# Shaping a nanobody against nitrogen regulatory protein

The target is nitrogen regulatory protein: MTLETILPPERALFGVPGGSKKRVLEFFSTFIAQNTPSLDSQEVFARLIGRERLGSTGIGNGVAIPHARSPHCHSPVAAFLQLAEPIDFDAIDGEPVDLVFVLLVPEEADDTHLALLSQVASIMNDVDTRVALRKSNSQRELHERLIEAIRRQTPTPL

The starting nanobody, numbered sequentially rather than by an antibody scheme, is: QWQLVESGGGLVQAGGSLRLSCTASGFTDSINNMGWYRQTAGNEREWVAFITRNGVTAYADSVKGRFTISRDNAKNTVYLQMNSLKPEDTAVYYCATAGGGRGGKLSWGQGTPVTVSS

Nothing here is measured in a lab: every structure and outcome is a computed prediction.

## CDR3 and the neighboring CDR2 surface

Problem: The binder's L106, in CDR3, rests against target A84. What does L106I do?

Solution: Predicted affinity falls, and the starting design stays. The calculation cannot place this candidate reliably. Isoleucine branches closer to the backbone than leucine, which may fit this spot less well.

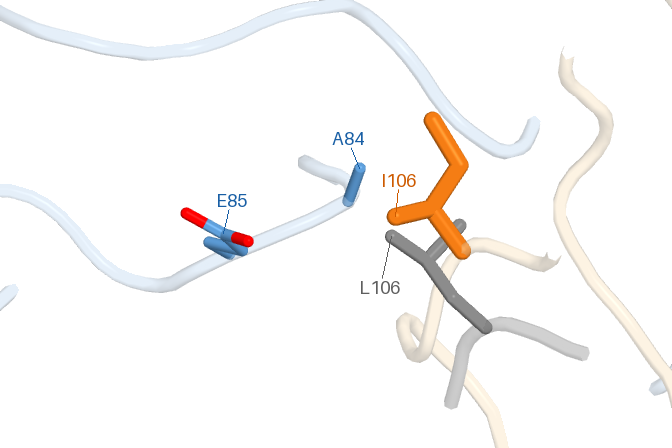
L106I beside target A84 and E85, with the old side chain gray, the new one orange and target residues blue. These views use one predicted model apiece and draw its polar contacts as dashes; the discussion ignores those that don't recur across predictions.

Problem: Binder G55 has no steady partner, A98 lies against target F14, and G104 grazes target F14, Q82, A84 and S136. How does G55H+A98L+G104L fare?

Solution: It is predicted to bind far worse and is dropped. No dependable pose emerges. The added bulk may crowd the interface, though no single mutation can be blamed.

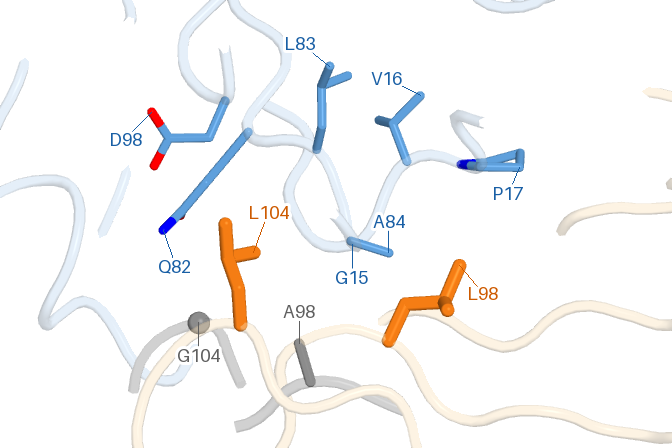
G104L and A98L near target G15, V16, P17, Q82 and A84.

Problem: In the binder's CDR2, A58 only just reaches target F27. What happens with A58V?

Solution: Predicted affinity rises, making this the best design so far. V58 packs against F27, T30 and F31 on a target helix. Its extra methyl groups probably cover a hydrophobic patch that alanine is too short to fill.

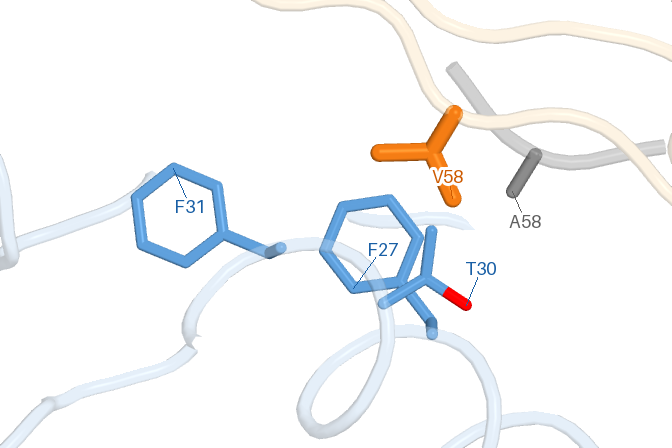
A58V with target F27, T30 and F31.

Problem: Binder G99 brushes target F14 and N137, while L106 sits on target A84. What is the effect of G99A+L106I?

Solution: The pair is strongly disfavored by the calculation and is not kept. Its placement is uncertain. L106I already fares poorly alone, so it plausibly contributes.

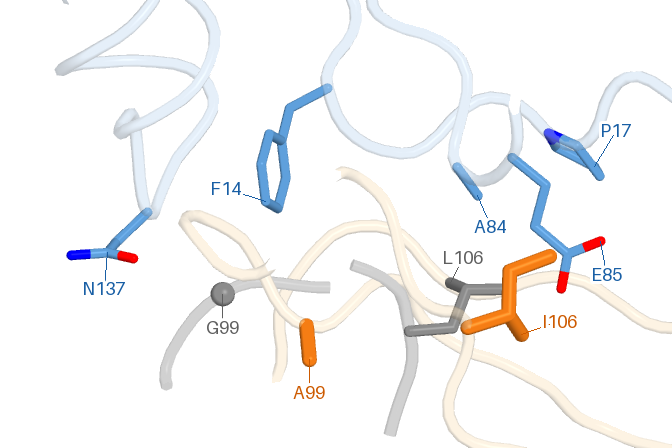
L106I and G99A with target F14, A84, E85 and N137.

## CDR2 around target F27 and F31

Problem: The binder's F50 nestles against target G15, V16, P17 and F27. How does F50R compare?

Solution: Predicted affinity decreases sharply, so F50 stays. There is no reliable model of the complex, but burying a charge in this largely nonpolar site is likely to be costly.

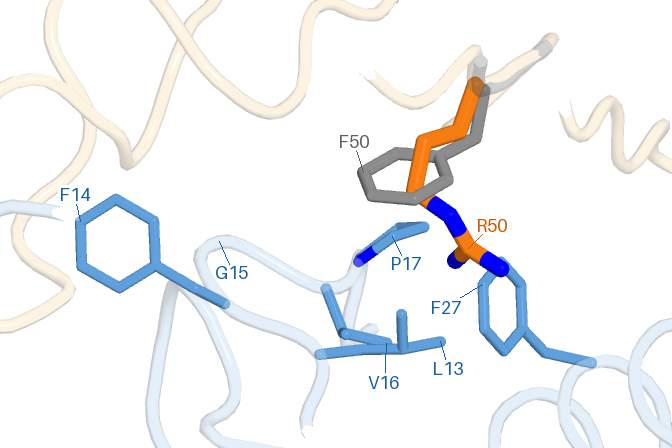
F50R laid onto the earlier design's pose, near target G15, V16, P17 and F27.

Problem: Binder F50 covers that same site, and V58 meets target F27, T30 and F31. What does F50A+V58Y do?

Solution: This candidate is predicted to bind much worse and is set aside. It finds no convincing pose. Alanine may leave a cavity, tyrosine may be too large for the helix face, or both.

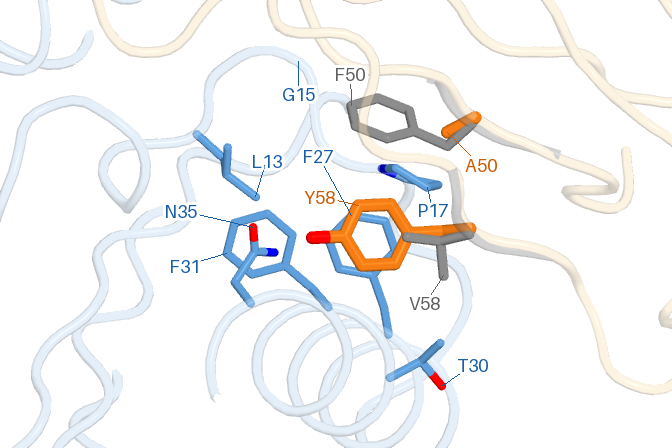
V58Y and F50A laid onto the earlier design's pose, near target P17, F27, T30 and F31.

Problem: Binder V56 leans on target F31, G99 skims target F14 and N137, and L106 contacts target A84. What follows from V56R+G99A+L106Y?

Solution: The combination is predicted to be highly deleterious, and the A58V design remains the best so far. With no trustworthy pose, contacts cannot explain the loss, though replacing two aliphatic packing residues is a possible cause.

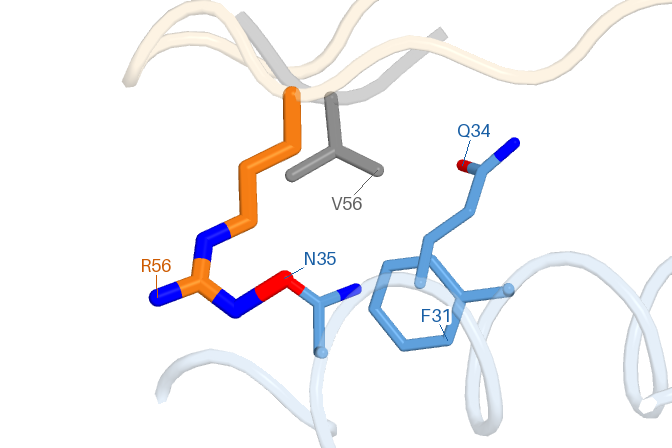
V56R with target F31, Q34 and N35.

## CDR3 along the target's N137 and A84 loops

Problem: Binder G99 lightly touches target F14 and N137, and G104 makes glancing contact with a target patch including F14, Q82 and A84. What about G99E+G104P?

Solution: The pair is predicted to be neutral and is not carried forward. P104 packs against target F14 and Q82, while E99 makes only faint contacts. Binder N32 and G101 lose hydrogen bonds to target N137, and N32 no longer packs against target S138. Gains and losses may cancel.

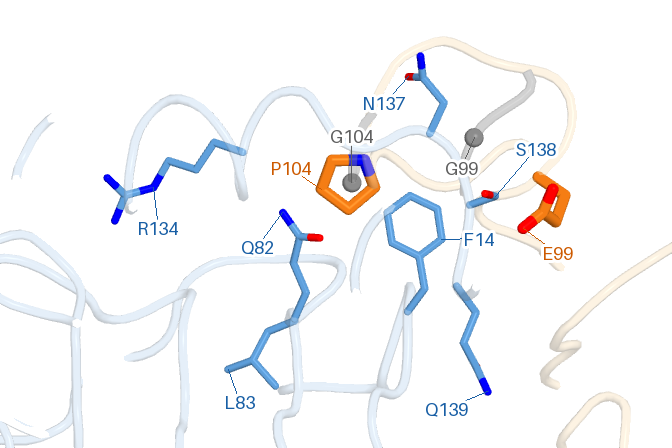
G104P and G99E with target F14, Q82, N137, S138 and Q139.

Problem: Binder V56 still rests on target F31, with G99 just touching target F14 and N137. How does V56R+G99A fare with L106 left in place?

Solution: Predicted affinity decreases, and the candidate is dropped. R56 trades target F31 for packing against E10 and a hydrogen bond to N35, and A99 has no steady partner. Binder G103 loses its bond to target N137, and binder N32 its packing with target S138. Leaving F31 may be part of the cost. The fall is milder than with L106Y included, suggesting that tyrosine at 106 does harm of its own.

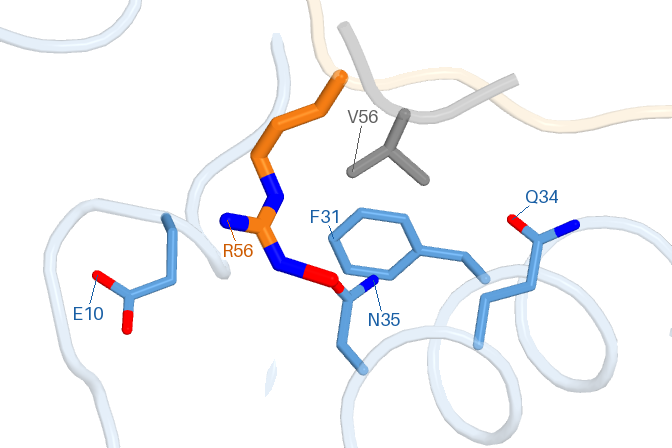
V56R with target E10, F31, Q34 and N35.

Problem: The backbones of binder G101 and G103 both hydrogen-bond to target N137. What does G101S+G103H do?

Solution: Predicted affinity falls steeply, so both glycines stay. Neither bond survives: S101 merely brushes N137, and H103 grazes target Q82, R134 and K135. Glycine allows backbone angles that other residues resist, and this loop may need them.

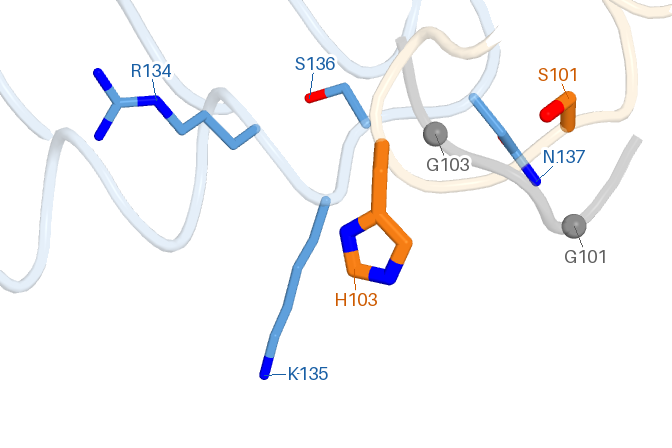
G103H and G101S with target R134, K135, S136 and N137.

Problem: What if only binder G101, with its backbone bond to target N137, changes, as in G101E?

Solution: The calculation disfavors it, and it is not kept. E101 loses the bond and hardly touches N137. Serine and glutamate give up the same interaction, which points to loop shape more than charge.

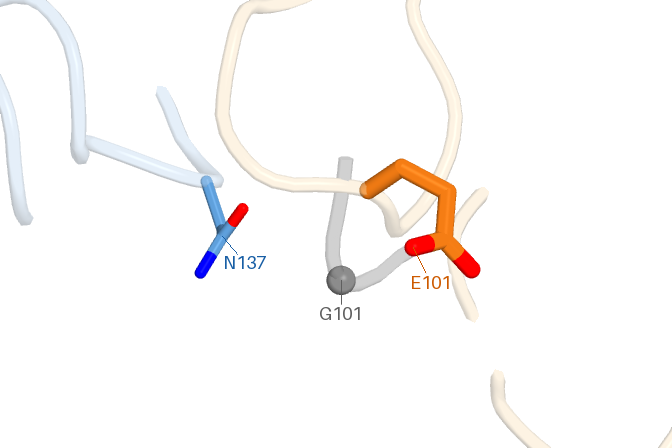
G101E beside target N137.

Problem: Binder L106 lies against the methyl group of target A84. How does L106D fare?

Solution: It is predicted to be severely deleterious, and leucine stays. No clear pose results. Aspartate is short and charged, probably a poor partner for a nonpolar surface, and nearby target E85 may repel it.

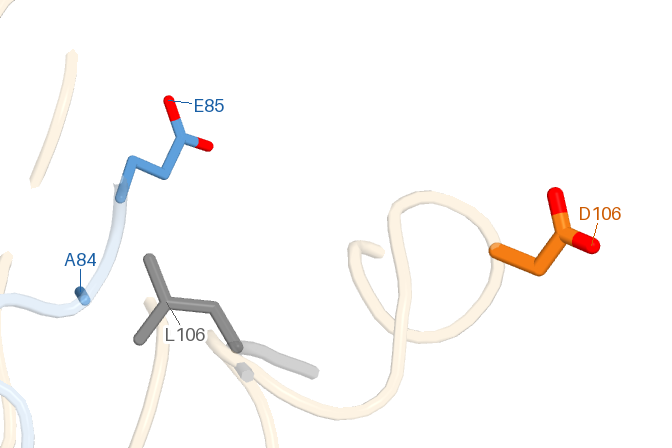
L106D laid onto the earlier design's pose, beside target A84 and E85.

## CDR2 beside target N35

Problem: Binder V56 contacts target F31, and K105 only skims target A84. What is the effect of V56N+K105R?

Solution: Predicted affinity increases, and both mutations join the best design so far. N56 keeps the F31 contact and adds a hydrogen bond to target N35, whereas arginine at 56 reaches N35 but leaves F31. R105 still only skims A84. The contacts point to N56, although the pair is not separated.

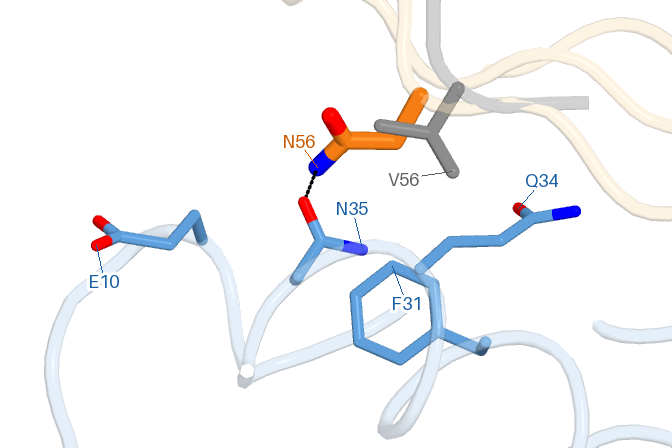
V56N with target E10, F31, Q34 and N35.

## CDR3 between target F14 and K135

Problem: Binder D29, in CDR1, has no steady target contact, and G104 brushes target F14, Q82, A84, R134 and S136. What does D29F+G104P do?

Solution: The pair is predicted to be beneficial and is carried forward. P104 settles against target F14 and Q82, while F29 finds no lasting partner. Proline may add packing and stiffen the loop, but it is also part of an earlier neutral pair, and an indirect effect of F29 cannot be excluded.

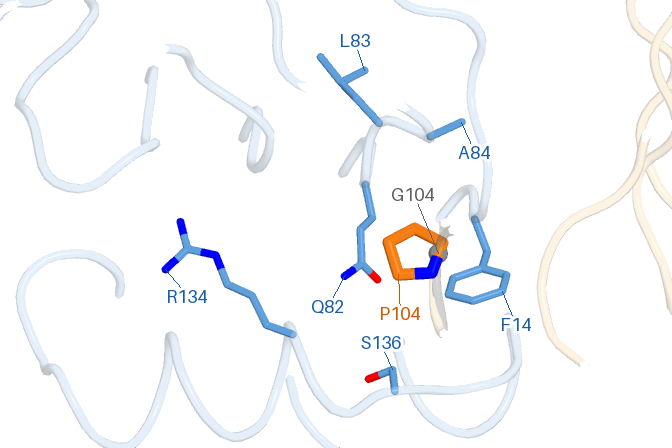
G104P with target F14, Q82, A84, R134 and S136.

Problem: Binder G99 grazes target F14 and N137, the R102 backbone bonds to target N137, and P104 presses on target F14 and Q82. How does G99A+R102Y+P104G compare?

Solution: It is predicted to bind better and becomes the best design so far. Y102 packs against target K135 and N137, while A99 and G104 make only light contacts. Binder G101 and G103 lose their bonds to target N137, but new backbone-to-backbone bonds link binder G100 to N137, and G103 to target R134 and S136. Restored flexibility may let the loop resettle around the tyrosine, though the credit belongs to the three mutations together.

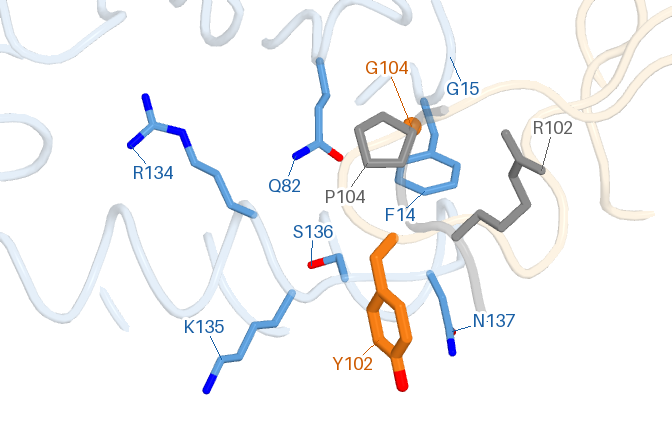
P104G and R102Y with target F14, Q82, R134, K135, S136 and N137.

## The whole interface

The best design overall carries D29F+V56N+A58V+G99A+R102Y+K105R. It has a confidently modelled interface and is predicted to bind far better than the start.

Its sequence is: QWQLVESGGGLVQAGGSLRLSCTASGFTFSINNMGWYRQTAGNEREWVAFITRNGNTVYADSVKGRFTISRDNAKNTVYLQMNSLKPEDTAVYYCATAAGGYGGRLSWGQGTPVTVSS

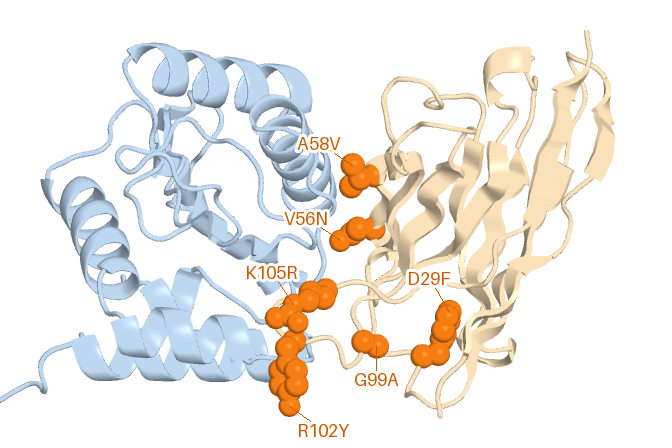
The final complex, with the target pale blue, the binder pale orange and side chains that differ from the start as orange spheres.

The predictions favor a hydrophobic core over target P17, F27, T30 and F31, built from the binder's aromatic W47 and F50 and a compact valine at 58. At its edge, they favor a design with a short polar residue at binder position 56, where asparagine reaches target N35 without leaving F31.

In the binder's CDR3, they favor leucine at 106 against target A84 and glycines at 101 and 103, in a loop whose backbone bonds to target R134, S136 and N137. The best combination also keeps a small alanine at 98 on target F14 and lays a tyrosine at 102 over target K135 and N137. Binder positions 99 and 104 appear to depend on the mutations around them.

The calculations argue against charge at binder positions 50 and 106, against isoleucine or tyrosine at 106, and against replacing G101. Less certainly, because these mutations come in groups, they also disfavor arginine at 56 and bulky side chains at 58, 98, 103 and 104.